# UbiD family decarboxylase: predicting how mutations change a minibinder

The target is a UbiD family decarboxylase from *Thalassospira*, and the binder is a minibinder of 64 residues. The site poses a mixed chemical problem. The target's first residues, Met1, Pro2 and Tyr3, offer greasy and aromatic surface beside open backbone. Next to them runs a strand from Leu109 to Leu113, where hydrophobic residues alternate with polar backbone and the acidic Asp112. Further acids, Glu125 and Glu157, lie toward the edge. A binder has to cover the greasy parts, satisfy the backbone and cope with the charge.

Structures and binding outcomes alike are computed, the latter from a model's own scoring of the interface; nothing here is measured.

Target sequence: MPYRDAFVSVLKAISRAFDIVESEGHPRPVVVGGAAVELYTQGAIVSGDIDVVTPWQEALETALERVGFERSIGFGAFARGFQHPDLGFGIEVVGSALMEGSADQDRLLIVDLDEHSNVTFIAIEDLIADRMGQYDAPPNMREDMLEQAAALLKLAENLDNAYLDKRIREETAGDFGLEFLEEYVNAQNNS

Starting binder sequence: MKKWEEISSKKFESYEEIIKFLKKKGIKVPKYLNSETPRALLDEETGYFVFVHKLKATIYKLIE

Structure prediction before any mutation:
Amino acid sequence: MPYRDAFVSVLKAISRAFDIVESEGHPRPVVVGGAAVELYTQGAIVSGDIDVVTPWQEALETALERVGFERSIGFGAFARGFQHPDLGFGIEVVGSALMEGSADQDRLLIVDLDEHSNVTFIAIEDLIADRMGQYDAPPNMREDMLEQAAALLKLAENLDNAYLDKRIREETAGDFGLEFLEEYVNAQNNS
Amino acid sequence: MKKWEEISSKKFESYEEIIKFLKKKGIKVPKYLNSETPRALLDEETGYFVFVHKLKATIYKLIE
């Protein structure tokens, strides 16, 4: 198993919460962000936080309490997350639609943790595009975001290159496309 | 850098063949594998990580 025991354990807990949300008639929430990077990089890039997209935030938060998460105590904008006291992970709803509706819900990855546990993740193409958009964002070209996009590209299987190129261009306002990222990865392999 | 070795990467004619192949390796297969949706199987007992999409299954194992 390439992943930390705590990462697998927290995904199993989240799977139970997602099951509750679905049993109430809501769509299964989707994991995005750094936890998806940890998943797709086979644990090479780790995250301490789990970002989730769902339009049903209260239903998910109620379900999280039932499976062992506790509300984080804080002030202002940072008071809305949850923490798993034993596993050291925070979890937070970060939006109601994947990439403000730009991500293709038909491309999600289902990760099976055992016979009864699974977690749904954003498509790797949309995750790469998100990282490229953050790299492109002023004022600081975030090199860590480019490195994460590159790592994802290296490990990707069965990429839809046309979709990936489109999404990168959308997230970077046309500043970058797939060719740029491919050249960056190739340059790393030659150094 | 790479903790994982790619053990196998094969394209199959059906998801039933993928299921047979994975079960032969001792990998527990979820009830619903024949989806066109990409799936990853994390098998703690065998230490295998399996990626399945569009009739292709790739198996990785920890090198240790």
């Amino acid at each position: 198993m390439p992943y930390r025991d705590a990462f697998v354990s927290v995904l199993k807990a989240i799977s139970r919460a997602f099951d509750i949300v679905e049993s109430e008639g809501h769509p299964r929430p989707v994991v995005v962000g750094g936890a998806a990077v940890e998943l797709y990089t086979q644990g090479a890039i780790v995250s301490g936080d789990i970002d989730v997209v769902t339009p049903w935030q209260e239903a998910l938060e109620t379900a999280l309490e039932r499976v062992g998460f506790e509300r984080s105590i804080g002030f202002g904008a940072f008071a809305r997350g949850f923490q798993h006291p034993d596993l050291g992970f925070g979890i937070e709803v970060v939006g109601s639609a994947l990439m403000e509706g730009s991500a293709d819900q038909d491309r999600l990855l289902i990760v099976d943790l055992d016979e009864h546990s699974n977690v749904t993740f954003i498509a790797i193409e949309d995750l790469i595009a998100d990282r490229m958009g953050q790299y492109d964002a002023p004022p600081n070209m975030r090199e860590d975001m480019l490195e994460q996009a590159a790592a994802l590209l290296k490990l990707a299987e069965n990429l839809d290159n046309a979709y990936l190129d489109k999404r990168i261009r959308e997230e970077t306002a046309g500043d970058f496309g797939l060719e740029f990222l491919e050249e960056y990865v190739n340059a790393q392999n030659n150094s | 850098m790479k903790k994982w070795e790619e053990i196998s990467s094969k394209k199959f004619e059906s998801y039933e063949e993928i299921i047979k192949f994975l079960k032969k390796k001792g990998i527990k297969v979820p009830k619903y594998l024949n989806s066109e949706t990409p799936r990853a199987l994390l098998d703690e007992e065998t230490g295998y990580f399996v990626f399945v999409h569009k009739l292709k299954a790739t198996i990785y194992k920890l090198i240790e």

The starting binder is the first parent sequence. Each design below is compared with the parent sequence of the moment, and a design replaces it only where the answer says so.

## E44Q

Q: Binder Glu44 sits in a loop and forms a salt bridge with target Lys12. The mutation puts glutamine there. Would E44Q hurt how this binder sticks to the target?

A: No, it should help, and the predicted gain is large. The salt bridge goes, but Gln44 packs against Pro2 and Tyr3, and its side chain hydrogen-bonds to the backbone of Tyr3. Nearby, binder Trp4 now packs on Tyr3 and hydrogen-bonds to the backbone of Met1. A likely reason is that a neutral amide suits this mix of greasy surface and backbone better than a full charge. E44Q joins the parent sequence.

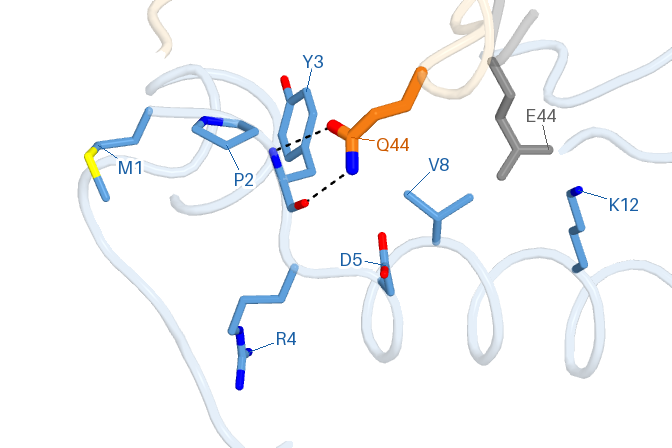
E44Q in close-up, with the old side chain gray, the new one orange and target residues, including Pro2, Tyr3 and Lys12, blue. These views use one predicted model apiece and draw its polar contacts as dashes; some don't hold up in repeat predictions, and the text doesn't count them.

## W4L

Q: Trp4, on the binder's first strand, packs on target Tyr3 and Gln42 and hydrogen-bonds through its side chain to the backbone of Met1. Does W4L raise, lower or preserve binding to the target?

A: It lowers it, by a large predicted margin. Leu4 keeps only the packing on Gln42. Leucine is smaller than tryptophan and has no side-chain group for hydrogen bonding, which probably accounts for much of the loss. The parent sequence stays as it was.

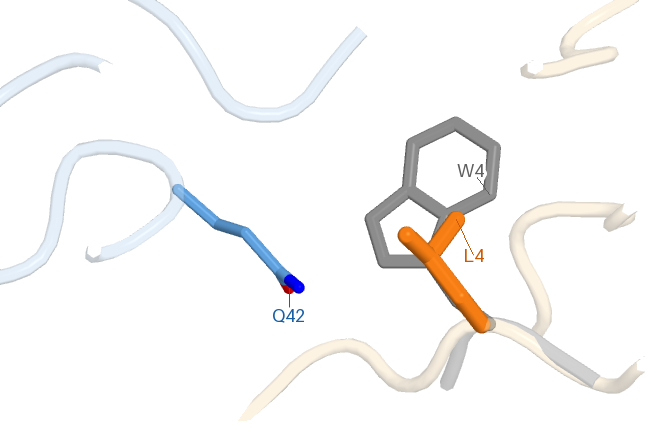
W4L in close-up beside target Gln42, with the old binder laid onto the new pose.

## K3R with E36R

Q: Lys3, on the first strand, makes only slight contact with target Met1. Glu36, in a loop, lightly meets target Asp106. Both become arginine. Should K3R with E36R be avoided?

A: Yes, predicted binding drops, though not drastically. Arg3 has no lasting contact, and Arg36 still only brushes Asp106, so the opposite charges gain no salt bridge. Binder Phe51 also loses its packing on Glu157. These small changes do not fully explain the result, and the two mutations cannot be judged separately. The parent sequence is kept.

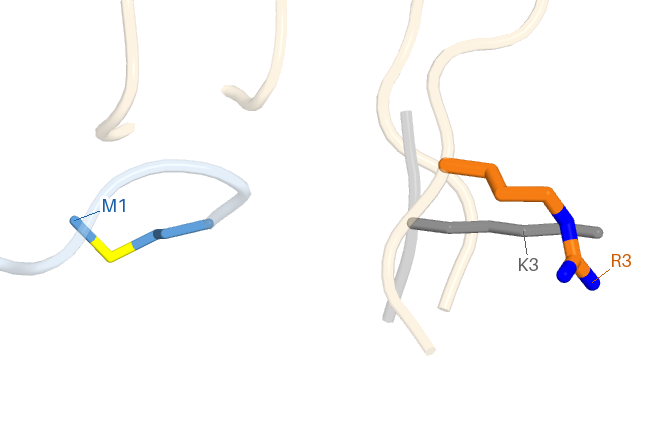
K3R in close-up, with target Met1.

## Q44S

Q: Gln44 now packs on target Pro2 and Tyr3 and hydrogen-bonds to the backbone of Tyr3. The mutation replaces it with serine. Which bin does Q44S belong in: stronger binder, weaker binder or no change?

A: Weaker binder, with a large predicted loss. Ser44 merely grazes Met1. Trp4 shifts as well, giving up Tyr3 and its hydrogen bond to the Met1 backbone for Pro2 and a hydrogen bond to Gln42. Serine is polar too, so its shorter side chain is the likelier problem. The parent sequence keeps Gln44.

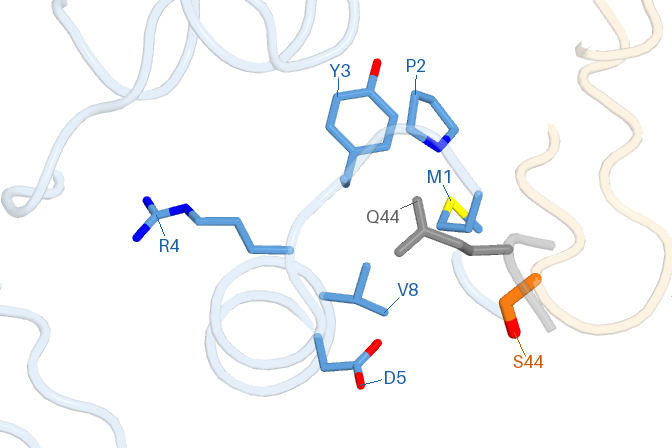
Q44S in close-up, with target residues including Met1, Pro2 and Tyr3.

## E36A with Y60H

Q: Glu36 lies in a loop, lightly touching target Asp106. Tyr60, on the fourth strand, packs on target Gln42 and hydrogen-bonds to Glu157. Does the variant with E36A and Y60H hold on to the target more tightly?

A: Seemingly not; its predicted grip stays similar. Ala36 has no lasting contact. His60 loses Gln42 but keeps the hydrogen bond to Glu157, while binder Phe49 gains packing on Tyr3. Keeping that polar contact may help explain the even result, though one mutation could be masking the other. The parent sequence is unchanged.

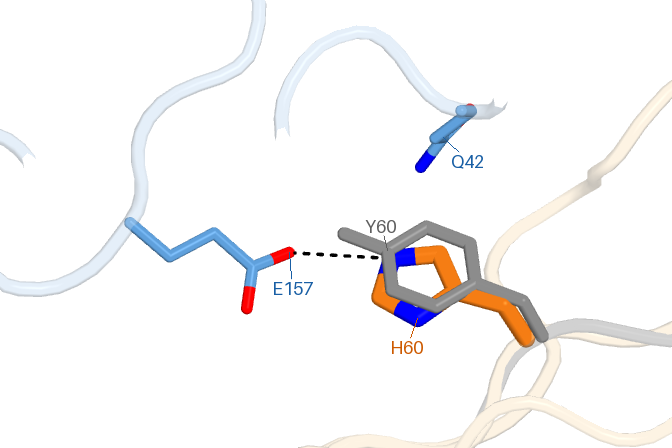
Y60H in close-up, with target Gln42 and Glu157.

## W4L with K24S

Q: Leucine again replaces Trp4, which packs on target Tyr3 and Gln42 and hydrogen-bonds to the Met1 backbone. This time Lys24, on the helix and away from the target, also becomes serine. Would W4L with K24S hurt how this binder sticks to the target?

A: Yes, it's predicted to hurt. Leu4 again packs only on Gln42, and Ser24 touches nothing, just like Lys24. The smaller, nonpolar side chain at position 4 is the probable weak point. The drop is less severe than for W4L alone, and the contacts do not show why. The parent sequence stands.

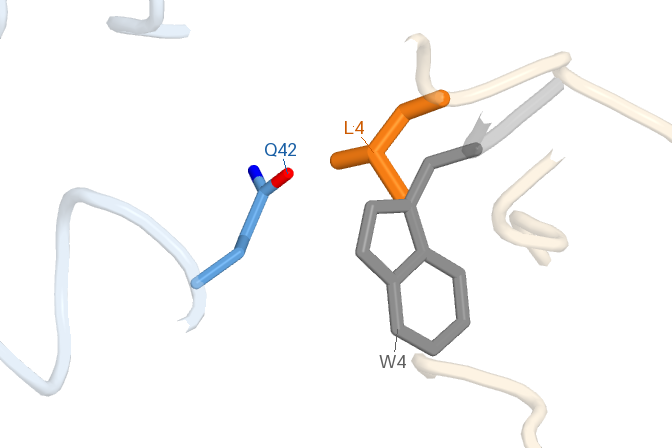
W4L, from the design that also carries K24S, in close-up with target Gln42 and the old binder laid onto the new pose.

## K2R

Q: Lys2, in the loop before the first strand, makes slight contact with target Met1 and Pro2. Does K2R raise, lower or preserve binding to the target?

A: It preserves it, as far as the model can tell. Arg2 makes the same light contacts. Both side chains are long and positively charged, so a small effect is unsurprising. The mutation is not carried forward here.

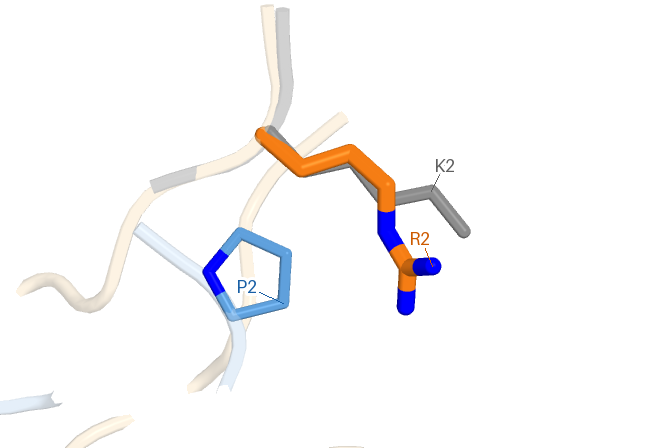
K2R in close-up, with target Pro2.

## K2R with E6K

Q: K2R returns, at a residue that lightly touches target Met1 and Pro2. With it comes a change at Glu6, on the first strand, which sits close to target Glu157, one negative charge facing another. Should K2R with E6K be avoided?

A: No, it boosts predicted binding by a clear margin. Lys6 forms a salt bridge with Glu157, and Arg2 now packs on Pro2 and shares a backbone-to-backbone hydrogen bond with Met1. Replacing a repulsion with an attraction is the likely benefit. K2R alone is neutral, which points toward E6K, but E6K is never tried alone, so the pair shares the credit. Both mutations enter the parent sequence.

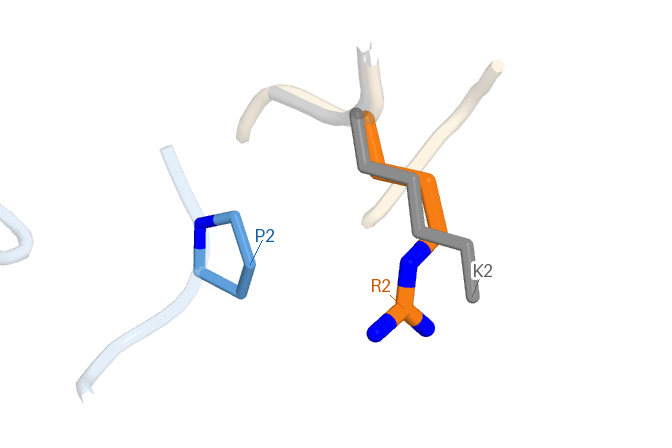
K2R, from the design that also carries E6K, in close-up with target Pro2.

## W4N with K31R

Q: Trp4 packs on target Tyr3 and Gln42 and hydrogen-bonds to the Met1 backbone. Lys31, in a loop, hydrogen-bonds through its own backbone to Asp112 and through its side chain to the backbone of Glu115. Is W4N with K31R a stronger binder, a weaker binder or no change?

A: Weaker binder, and the predicted drop is large. Asn4 hydrogen-bonds to Met1 and Gln42 but no longer packs on Tyr3, while Arg31 loses all steady contact. Asparagine's extra polar contacts probably do not repay the lost aromatic surface, although the change at 31 may share the blame. The parent sequence is retained.

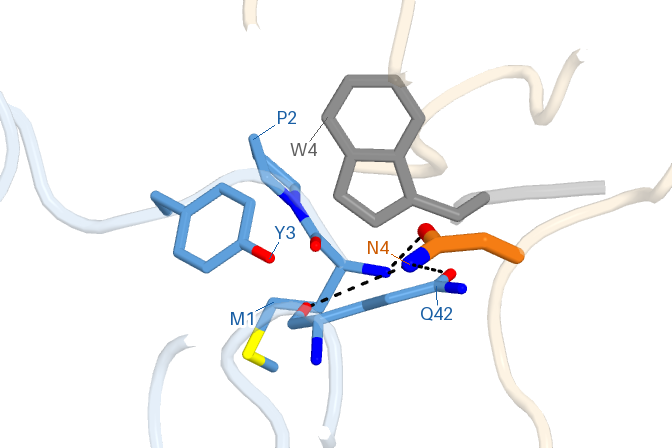
W4N in close-up, with target Met1, Pro2, Tyr3 and Gln42.

## L42I

Q: Leu42, on the second strand, packs on target Tyr3 and Leu113, and its backbone hydrogen-bonds to that of Asp112. Does the L42I variant hold on to the target more tightly?

A: Seemingly not; its predicted grip loosens considerably. Ile42 keeps all those contacts and even adds Val111. Elsewhere, binder Pro38 loses Arg107 and Leu109, and Gln44 loses Pro2. Isoleucine is as greasy as leucine but differs in shape, so fit may matter; the direct contacts alone do not explain the drop. Leu42 stays in the parent sequence.

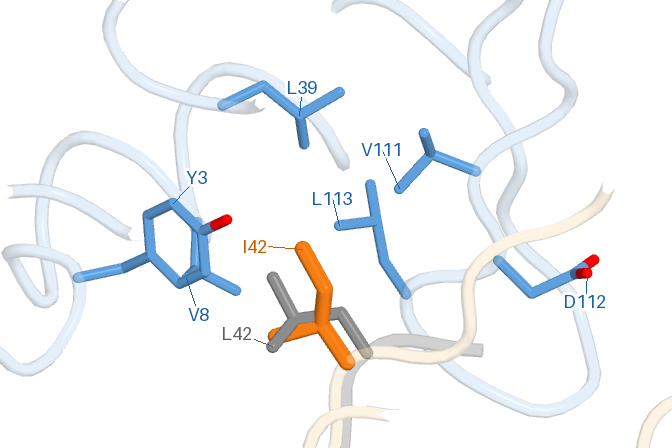
L42I in close-up, with target residues including Tyr3, Val111, Asp112 and Leu113.

## F51Y with L62F

Q: Phe51, on the third strand, packs on target Leu109 and Glu157. Leu62, on the fourth, packs on Pro2. Would F51Y with L62F hurt how this binder sticks to the target?

A: Yes, weaker binding is predicted. Tyr51 keeps both of its neighbors, and Phe62 adds Met1 to Pro2. However, Trp4 loses its hydrogen bond to the Met1 backbone, and Tyr60 loses its packing on Gln42. Both new side chains are larger, which may disturb their surroundings, but the pair cannot be untangled. The parent sequence remains.

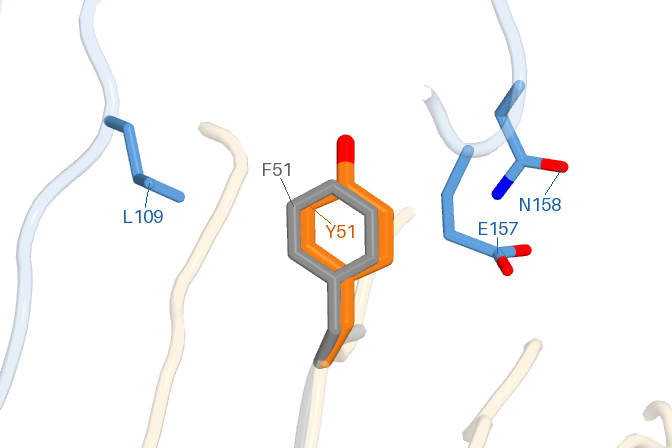
F51Y in close-up, with target Leu109, Glu157 and Asn158.

## W4L with L42I

Q: Two changes already seen separately are now combined. Trp4 contacts target Tyr3, Gln42 and the Met1 backbone; Leu42 packs on Tyr3 and Leu113 and pairs with the backbone of Asp112. Does W4L with L42I raise, lower or preserve binding to the target?

A: It lowers it, with a large predicted loss. Leu4 touches Pro2 and Gln42 but not Tyr3. Ile42 swaps Leu113 for Val111 and keeps its backbone hydrogen bond. The smaller side chain at position 4 plausibly contributes, and the result agrees with each mutation's poor showing alone. Neither is kept.

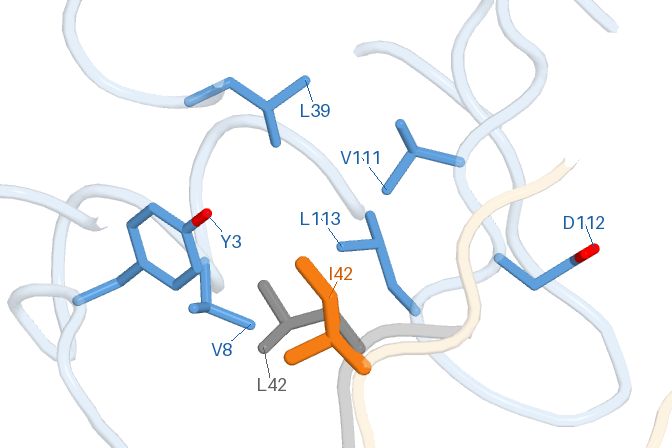
L42I, from the design that also carries W4L, in close-up with target residues including Tyr3, Val111 and Asp112.

## W4Y with E17D

Q: Here Trp4, with its packing on target Tyr3 and Gln42 and its hydrogen bond to the Met1 backbone, gives way to another aromatic residue. Glu17, on the helix and clear of the target, becomes aspartate. Should W4Y with E17D be avoided?

A: Yes, predicted binding drops sharply. Tyr4 packs on Pro2, Tyr3 and Gln42 but loses the hydrogen bond to Met1, and Asp17 still touches nothing. Tyrosine is aromatic but smaller than tryptophan, so aromaticity alone is apparently not enough. The parent sequence keeps Trp4.

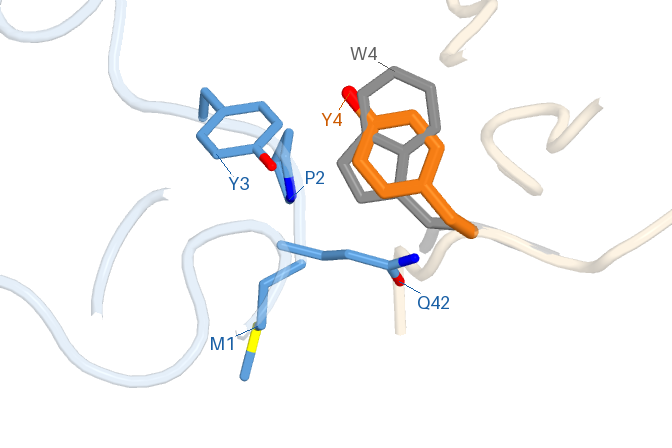
W4Y, from the design that also carries E17D, in close-up with target Met1, Pro2, Tyr3 and Gln42.

## W4Y with S9R

Q: The same tyrosine replaces Trp4 and its contacts with target Met1, Tyr3 and Gln42. Its partner is now at Ser9, further along the first strand, which lightly touches target Glu157. Is W4Y with S9R a stronger binder, a weaker binder or no change?

A: Weaker binder, again by a large predicted margin. Arg9 does form a salt bridge with Glu157, but Tyr4 packs only on Pro2 and Gln42, and Gln44 loses Pro2 and Tyr3. One added charge pair probably cannot make up for the lost packing. The parent sequence is unchanged.

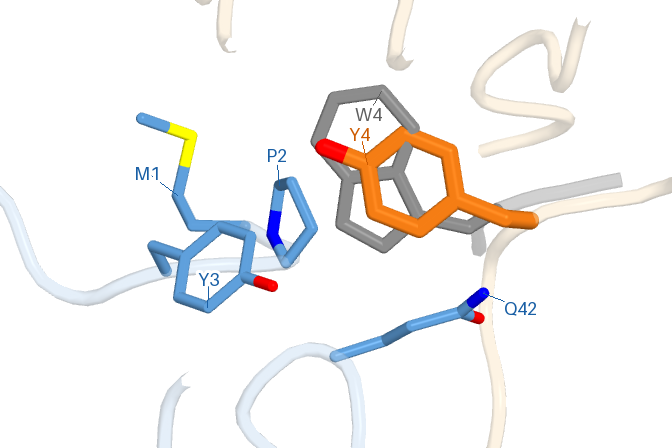
W4Y, from the design that also carries S9R, in close-up with target Met1, Pro2, Tyr3 and Gln42.

## S35D with H53K

Q: Ser35 sits in a loop without touching the target. His53, on the third strand, hydrogen-bonds to target Asn158 through both its backbone and its side chain. Does the variant with S35D and H53K hold on to the target more tightly?

A: Seemingly yes, with a clear predicted gain. Lys53 keeps the backbone link to Asn158, reaches that residue's backbone with its side chain and adds a salt bridge with Glu125. Asp35 still touches nothing. A positive charge near Glu125 is the likely advantage, though the pair is not tested apart. Both mutations join the parent sequence.

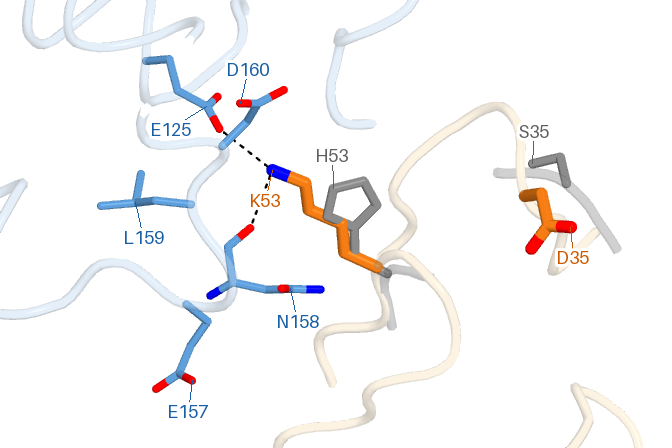
H53K and S35D in close-up, with target residues including Glu125, Glu157 and Asn158.

## The best design

The last parent sequence is the best overall. It carries K2R, E6K, S35D, E44Q and H53K, and its predicted binding is far stronger than that of the starting binder. Whether it binds in reality is unknown.

Final binder sequence: MRKWEKISSKKFESYEEIIKFLKKKGIKVPKYLNDETPRALLDQETGYFVFVKKLKATIYKLIE

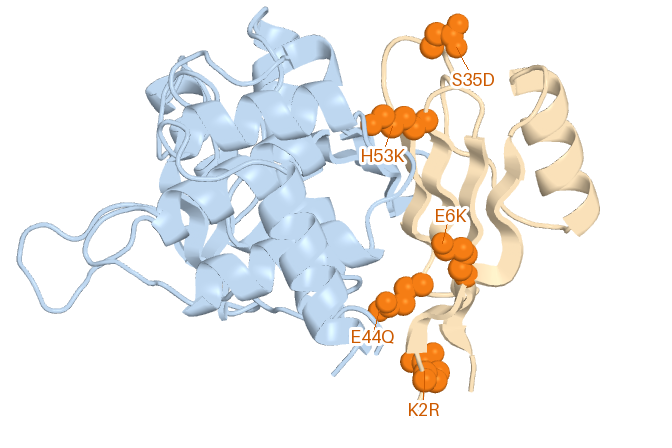
The whole final complex, with the target pale blue, the binder pale orange and the side chains that differ from the start shown as orange spheres.

## What this target wants from a binder

The predictions favor a large aromatic anchor at binder position 4, against target Met1, Tyr3 and Gln42. Tryptophan outperforms leucine there, and the designs with asparagine or tyrosine also lose ground, though those carry second mutations. Position 44 favors a neutral, polar side chain long enough to reach Tyr3: glutamine does better than either charged glutamate or short serine.

Position 42 favors leucine over isoleucine, a reminder that similar greasiness does not guarantee a similar result. Around it, binder residues 38 to 42 pair with the backbone of Ile110 and Asp112, while Arg39 forms a salt bridge with Asp112. That arrangement looks worth preserving, although Arg39 itself is never varied.

Near the target's acids, positive side chains look favorable: lysine at position 6 for Glu157 and at position 53 for Glu125. Each arrives with a partner mutation, so this lesson is likely rather than isolated. What to avoid is negative charge facing Glu157, a smaller residue in place of Trp4, and the assumption that a new salt bridge or hydrogen bond will make up for lost packing.